# Fitting a helical minibinder to the surface of ThiS

How does a helical protein grip a surface that mixes greasy side chains, charges and exposed backbone? Hydrocarbon needs a close fit, while polar groups need new partners to replace the water they lose. That is the problem posed by this patch of strands and loops on ThiS, a thiamine biosynthesis protein from Spirochaetota.

The target sequence: MRLKMNIKVNGEIIEIEENLSLIQFLQNKNIPEKKIIIEKNKTILSDLNAFLKEGDVLEIIRLVGGG

The starting minibinder, 93 residues long: SKPDRIEAAAREFVERVREGPDDLAAIREGPVQELADDLREVVGGDAELDELLEATANAPSHQDLVRKFARVLAHLGVESAQEILAELNRIFQ

Modelled complex:
Amino acid sequence: MRLKMNIKVNGEIIEIEENLSLIQFLQNKNIPEKKIIIEKNKTILSDLNAFLKEGDVLEIIRLVGGG
Amino acid sequence: SKPDRIEAAAREFVERVREGPDDLAAIREGPVQELADDLREVVGGDAELDELLEATANAPSHQDLVRKFARVLAHLGVESAQEILAELNRIFQ
């Protein structure tokens, strides 16, 4: 399938659509962007509109339920 | 409140980094230690926090320091974590 690509999320390889932005990915997974911190390729991201690429490595770090 | 004091400590850390020397060792020995002191005063005994602060103090690069600091903020549930981290990233660019 030429319209698919693989990324690694929290150590697990998953297949996603090409041209998917990080914010679209989070929305598809019902992950609230205000409750997480994201590393992409060992870099903390501040721009969630960036497009994901084949082989990207994401670490999604959930905020502990604060006080 | 405790969450407000934790967030204040995190923001003060970024300001200390902005205002001080930009070399990695100076940041690890100054602002990171002040952050650790501030957070320990607010939180008290928390072994996981202690481990995360130690990892921050031993970060081998600016990038890794941001990553370790992110883990501190996540552990403490800091709601403004992404905003705070974005500011720190800009300082290191």
């Amino acid at each position: 399938m030429r319209l698919k690509m693989n990324i690694k999320v929290n150590g697990e390889i998953i297949e996603i659509e090409e041209n998917l932005s990080l914010i679209q990915f989070l929305q598809n997974k019902n992950i609230p962007e205000k409750k997480i911190i994201i590393e992409k390729n060992k870099t903390i991201l501040s721009d969630l509109n960036a497009f994901l690429k084949e082989g990207d490595v994401l670490e999604i770090i959930r905020l502990v339920g604060g006080g | 409140s405790k969450p407000d004091r934790i967030e204040a400590a995190a923001r003060e850390f970024v300001e200390r980094v902005r205002e001080g020397p930009d070399d990695l060792a100076a940041i690890r020995e100054g602002p990171v230690q002040e952050l650790a002191d501030d957070l320990r005063e607010v939180v008290g005994g928390d072994a996981e926090l202690d481990e995360l602060l130690e990892a921050t103090a031993n970060a081998p690069s600016h990038q890794d320091l941001v990553r370790k600091f992110a883990r501190v903020l996540a552990h403490l549930g800091v709601e403004s974590a992404q905003e705070i981290l974005a500011e720190l990233n800009r300082i290191f660019q």

All structures and binding effects described here are computed, and none has been measured.

The starting binder meets ThiS through helices 4 and 5. Its Val66, Ala70, Ala81 and Leu85 cover the target's Ile37 and Ile44, while its Arg67 and Arg71 form salt bridges with target Glu39. Each candidate is made from, and compared with, the best design so far, called the template.

## P3Q+A70W

The predicted consequence of P3Q+A70W is greatly weakened binding. Binder Pro3, in helix 1, has no lasting contact with ThiS, whereas Ala70, in helix 4, rests against target Ile37 and Ile44. The candidate cannot be placed reliably on the target, so its contacts are unknown. Tryptophan's large ring probably overfills a space suited to a methyl group, although the two mutations cannot be judged separately. The starting design remains the template.

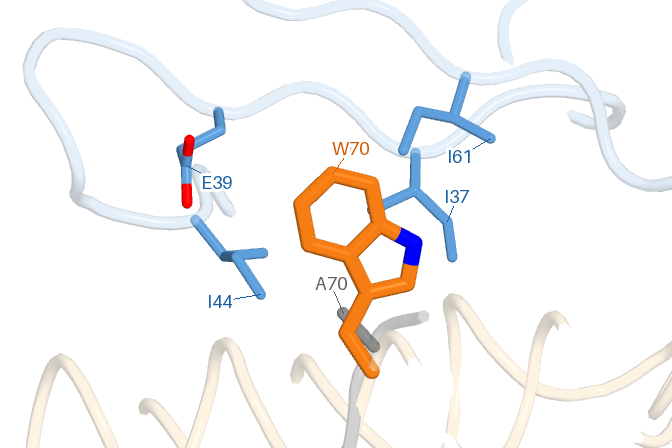
A70W is shown with the old side chain in gray, the new one in orange, and target Ile37, Glu39, Ile44 and Ile61 in blue. Only one of the repeated predictions is pictured each time, with dashes for its possible hydrogen bonds; the text counts only contacts that most of the models share.

## A74F

In this binder, A74F is predicted to reduce binding sharply. Binder Ala74, in helix 4, makes a backbone-to-backbone hydrogen bond with target Val64, and no dependable bound arrangement emerges with phenylalanine. Such a bond requires the two chains to approach closely, so a bulky ring plausibly holds them apart. The mutation is dropped.

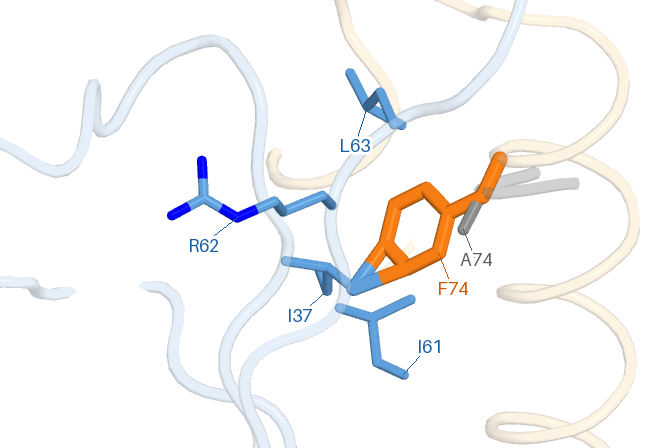
A74F appears beside target Ile37, Ile61, Arg62 and Leu63.

## N89Q

Set against the template, the N89Q candidate is modelled to bind more tightly. Binder Asn89, in helix 5, hydrogen-bonds to the backbone of target Ile44. Glutamine keeps that bond and also lies against target Thr43 and Ile44. It offers the same amide on a chain one methylene longer, which seems to add packing without sacrificing the polar contact.

Elsewhere, binder Gln82 gains a hydrogen bond to the backbone of target Ile38, while binder Val66 and Arg67 ease away from target Ile44 and Glu39, respectively. N89Q joins the template.

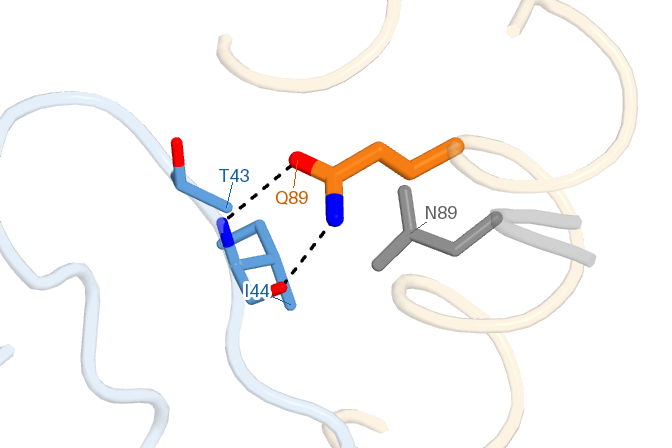
N89Q is drawn with target Thr43 and Ile44.

## V66L+A74M

With V66L+A74M, binding is expected to fall far below that of the template. In the binder's helix 4, Val66 only grazes target Ile44, and Ala74 holds its backbone bond to target Val64. Enlarging both leaves no trustworthy model of the complex. Crowding at position 74 would agree with the phenylalanine result, even though methionine is more flexible, but Leu66 may contribute. Neither mutation is kept.

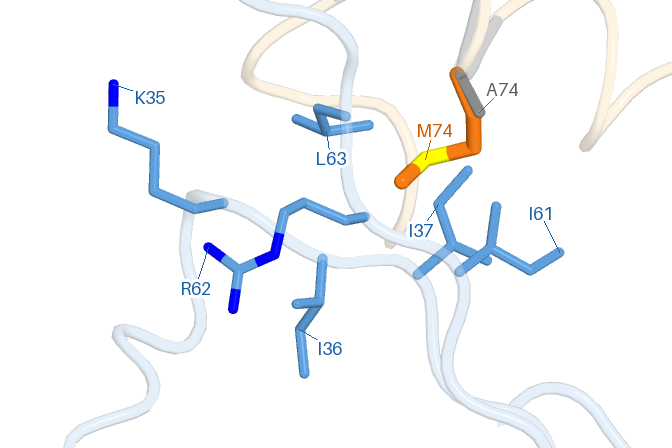
A74M, laid onto the earlier design's pose, is shown with target Lys35, Ile36, Ile37, Ile61, Arg62 and Leu63.

## R71W+E79Y

The computed result of R71W+E79Y is much weaker binding. Binder position 71, in helix 4, leans on target Ile61 as either arginine or tryptophan. In the following loop, binder Glu79 forms a salt bridge with target Lys35, whereas Tyr79 settles against target Lys34 instead. A neutral ring cannot replace that charge pairing, which may explain the loss, though removing the charge at position 71 could matter too. The template stays as it is.

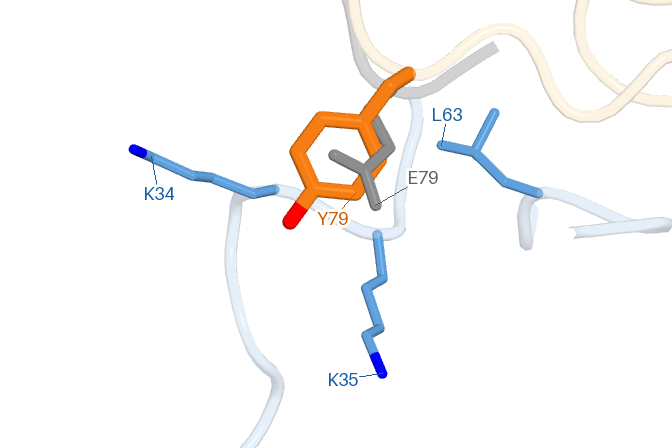
E79Y is pictured with target Lys34, Lys35 and Leu63.

## A70M

On its own, A70M reduces predicted binding. Binder Ala70 touches target Ile37, and methionine keeps that contact while reaching target Ile61 as well. Its hydrophobic chain suits both isoleucines chemically, so the contacts alone do not explain the decline. Taken with the earlier tryptophan candidate, the result suggests that helix 4 seats best with little bulk here. Alanine stays.

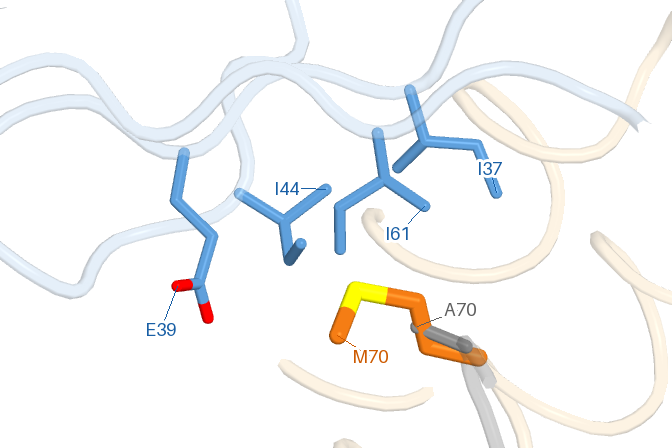
A70M sits among target Ile37, Glu39, Ile44 and Ile61.

## D38N+E51R+Q63R

Compared with the template, D38N+E51R+Q63R is predicted to bind more tightly. Binder positions 38 and 51, in helices 2 and 3, make no persistent target contact before or after. In helix 4, Gln63 hydrogen-bonds to the backbone of target Lys42, while Arg63 lies along Lys42 and forms a salt bridge with target Glu39.

Arginine's reach and positive charge make it the likeliest source of the gain. However, all three mutations make the binder's net charge more positive, and none is isolated. All are carried forward.

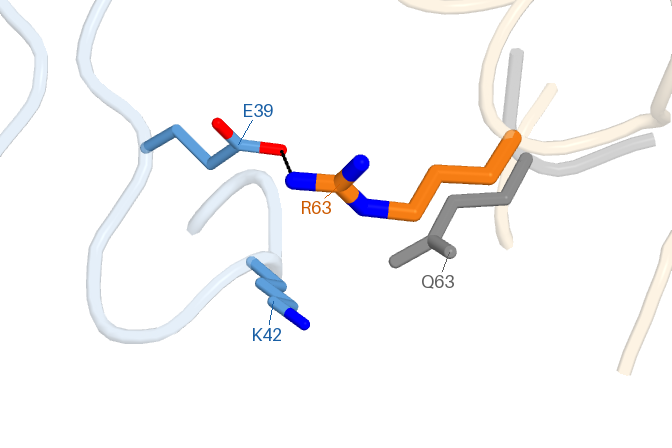
Q63R is shown beside target Glu39 and Lys42.

## R63Y+R67K+L85I

Once R63Y+R67K+L85I is introduced, binding is expected to drop steeply. In the template, binder Arg63 and Arg67 both pair with target Glu39, and Leu85, in helix 5, covers target Ile37 and Ile44. The candidate finds no convincing position on ThiS. Tyrosine removes a charge, lysine shortens a charged side chain, and isoleucine moves a branch closer to the backbone. Any of these could disturb the fit, and all are discarded.

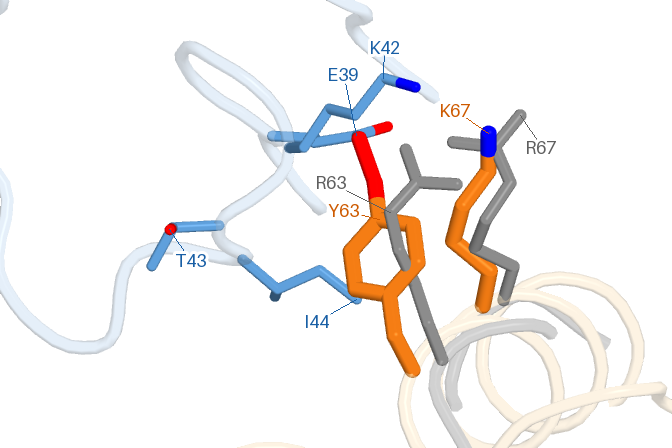
R63Y and R67K appear with target Glu39, Lys42, Thr43 and Ile44.

## L73F

The modelled consequence of L73F is roughly preserved binding. Binder position 73, in helix 4, only brushes target Leu63 with either side chain, although binder Leu85 loses its packing against target Ile44. The ring seems to be tolerated because it is so little involved in the interface. With no clear gain, the template keeps Leu73.

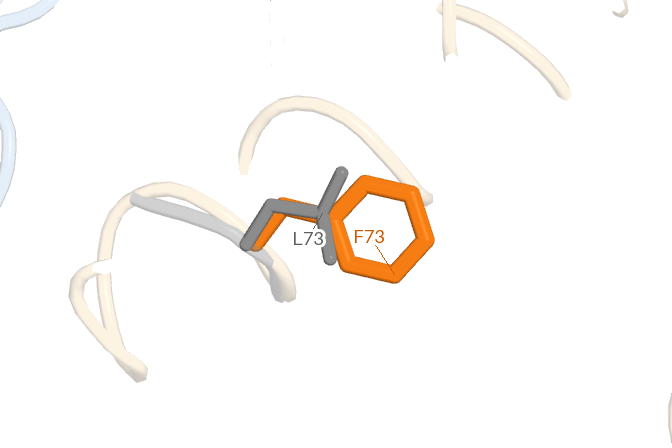
L73F is shown with no target residue close enough to be drawn.

## E19A+R51E+R63Q

In this binder, E19A+R51E+R63Q greatly reduces computed binding. Binder positions 19 and 51, in helices 1 and 3, have no stable hold on ThiS in either form. Restoring Gln63 recovers the hydrogen bond to target Lys42's backbone but gives up this position's salt bridge to target Glu39. Binder Arg67 regains packing against Glu39, apparently without making up the difference.

This strengthens the case for Arg63, though the other mutations could act through overall charge or the fold. The template is unchanged.

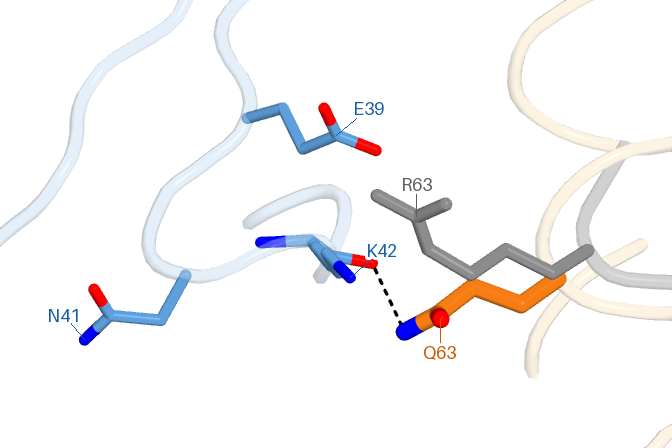
R63Q is drawn next to target Glu39, Asn41 and Lys42.

## A74D

Next to the template, the A74D candidate is predicted to bind far more weakly. Binder Ala74 now nestles against target Leu63 as well as bonding to the backbone of Val64. With aspartate, the complex cannot be modelled with confidence. Burying a carboxylate beside hydrophobic groups is costly, but since nonpolar phenylalanine also fares badly, limited room is the simpler shared explanation. Ala74 is retained.

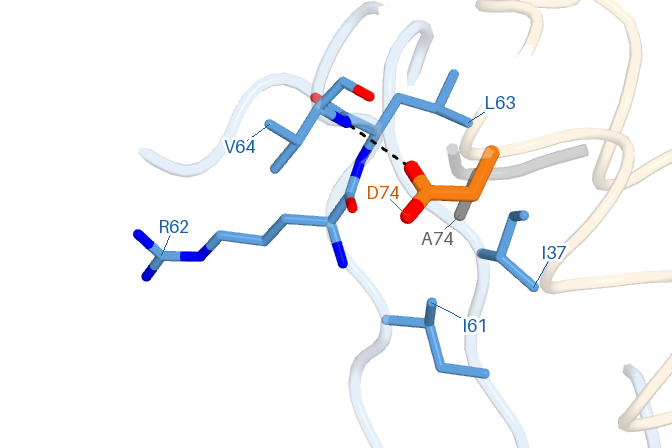
A74D is pictured with target Ile37, Ile61, Arg62, Leu63 and Val64.

## A81L

With A81L in place, binding is expected to decrease greatly relative to the template. Binder Ala81, in helix 5, sits against target Ile37, and the leucine candidate has no reliable bound position. Leucine is ordinarily a good partner for isoleucine, so the likely trouble is size: the helix may already be too close to admit three more carbons. The mutation is left behind.

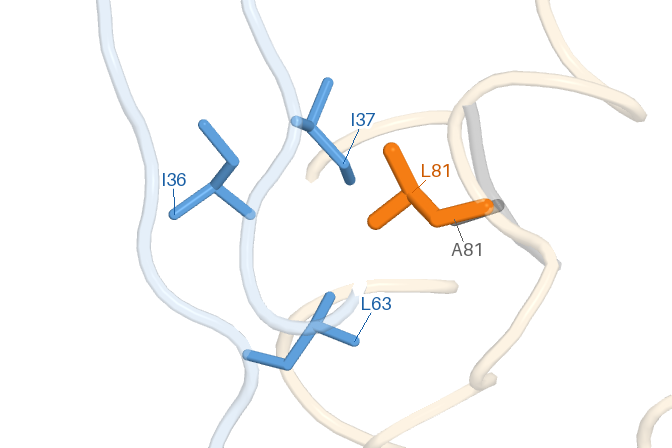
A81L, laid onto the earlier design's pose, appears with target Ile36, Ile37 and Leu63.

## H75L+A86Y

The predicted effect of H75L+A86Y is strengthened binding. Binder position 75, in helix 4, only skims target Val64 as either histidine or leucine. In helix 5, Ala86 touches target Ser46, while Tyr86 spreads across both Ser46 and Ile44.

There appears to be room here for an aromatic ring to cover more hydrophobic surface. Leucine, a good helix former, might also help by steadying the binder, so the credit belongs to the pair. Both mutations enter the template.

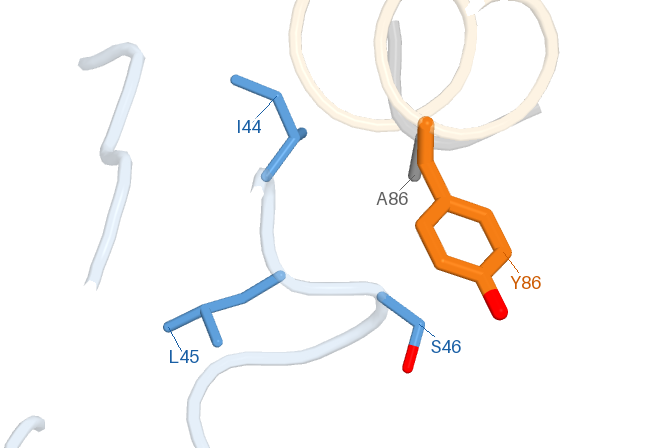
A86Y is shown against target Ile44, Leu45 and Ser46.

## R63V+G77Y

Together, R63V+G77Y reduce modelled binding. Binder Gly77, in the loop after helix 4, makes only glancing contact with target Leu63 and Val64. Tyr77 hydrogen-bonds to target Lys35 and rests against Lys35, Leu63, Val64, Gly65 and Gly66. Binder Val66 also regains contact with target Ile44.

Meanwhile, the short, neutral Val63 loses arginine's hold on target Glu39 and Lys42. That loss may outweigh the new contacts, or replacing a flexible glycine may strain the loop. Neither mutation is carried forward.

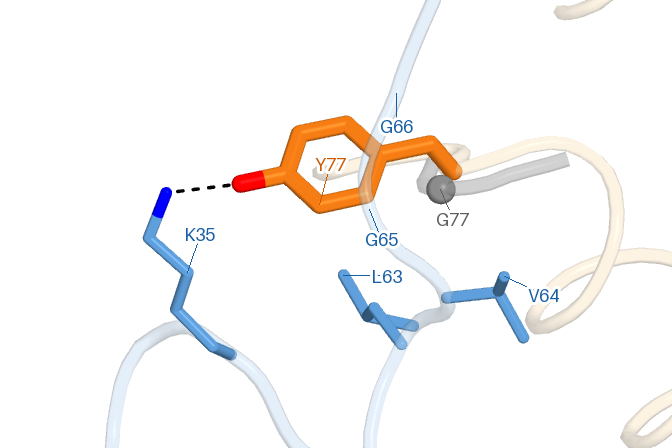
G77Y is drawn with target Lys35, Leu63, Val64, Gly65 and Gly66.

## R63K+A70E+Q82L

Against the template, R63K+A70E+Q82L is computed to bind much more weakly. Beforehand, binder Arg63 pairs with target Glu39, Ala70 meets target Ile37, and Gln82, in helix 5, hydrogen-bonds to the target backbone at Ile38 and Leu45. Afterward, no credible complex emerges.

Each mutation has a possible cost. Lysine keeps the charge but has less reach, glutamate brings bulk and charge to a hydrophobic spot, and leucine's side chain cannot form hydrogen bonds. The template stands.

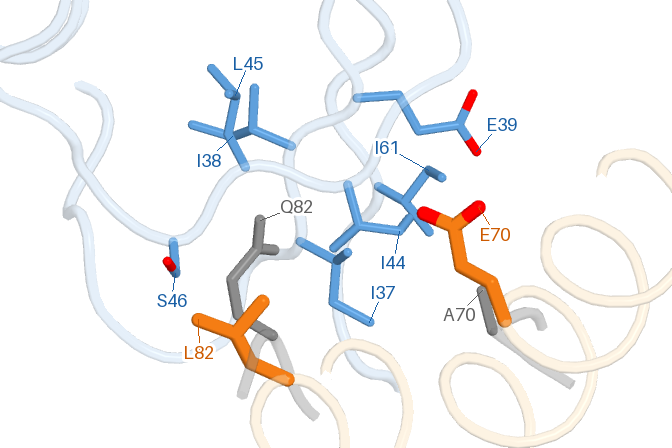
A70E and Q82L appear with target Ile37, Ile38, Glu39, Ile44, Leu45, Ser46 and Ile61.

## L73I+Y86F

Once L73I+Y86F is made, binding is expected to fall far below the template's. Binder Leu73 lightly touches target Ile37 and Leu63, and Ile73 keeps only the Ile37 contact. Phe86 retains tyrosine's packing against target Ile44 and Ser46 and adds Leu45.

These small shifts do not explain so large a loss. Isoleucine's branching may suit helix 4 less well, or tyrosine's hydroxyl may matter in a way the contacts miss. Neither mutation is kept.

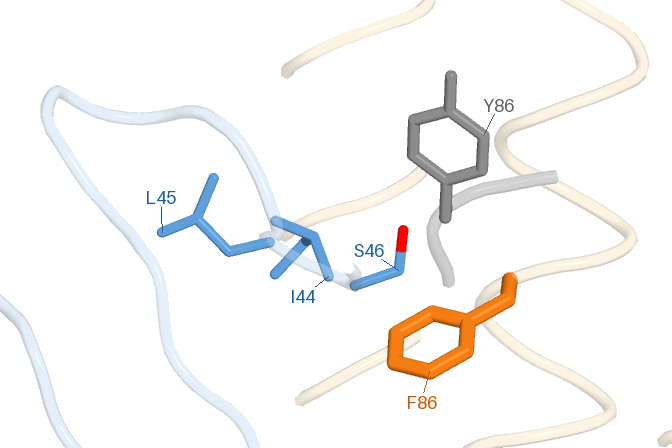
Y86F is shown with target Ile44, Leu45 and Ser46.

## D38N+E51R+Q63R+H75L+A86Y+N89Q

The best design overall is the template established by H75L+A86Y, carrying these six mutations. It is predicted to bind far better than the starting design, and its interface is modelled with confidence.

The final sequence: SKPDRIEAAAREFVERVREGPDDLAAIREGPVQELADNLREVVGGDAELDRLLEATANAPSHRDLVRKFARVLALLGVESAQEILYELQRIFQ

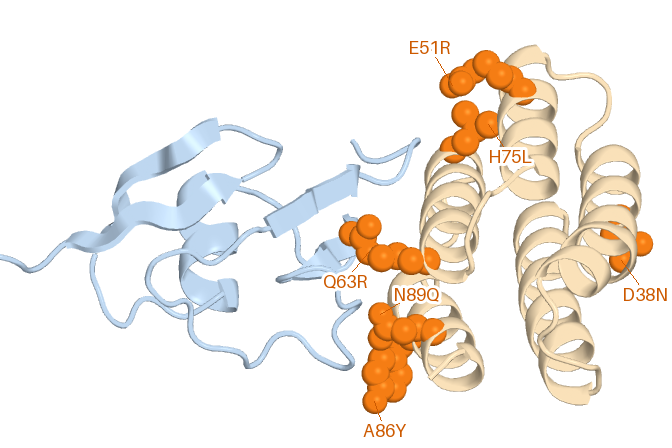
The whole final complex shows the target in pale blue, the binder in pale orange, and side chains that differ from the start as orange spheres.

## What ThiS wants from a binder

The predictions favor small side chains where the helices approach the target closely: binder Ala70 and Ala81 against target Ile37, and binder Ala74 beside target Leu63 and the Val64 backbone. Larger hydrophobic groups fit around target Ile44, which binder Leu85 and Tyr86 cover.

Around this core, the favored design pairs binder Arg63 with target Glu39 and binder Glu79 with target Lys35, while the long side chain of binder Arg71 rests on target Ile61. The amides of binder Gln82 and Gln89 satisfy exposed target backbone. Only Gln89 is shown to improve predicted binding on its own, since the other gains come in combinations.

The predictions argue against enlarging or charging the three close-fitting alanines and, less directly, against giving up the salt bridges or backbone hydrogen bonds. Extra contact seems to pay on this surface only when the existing fit is preserved.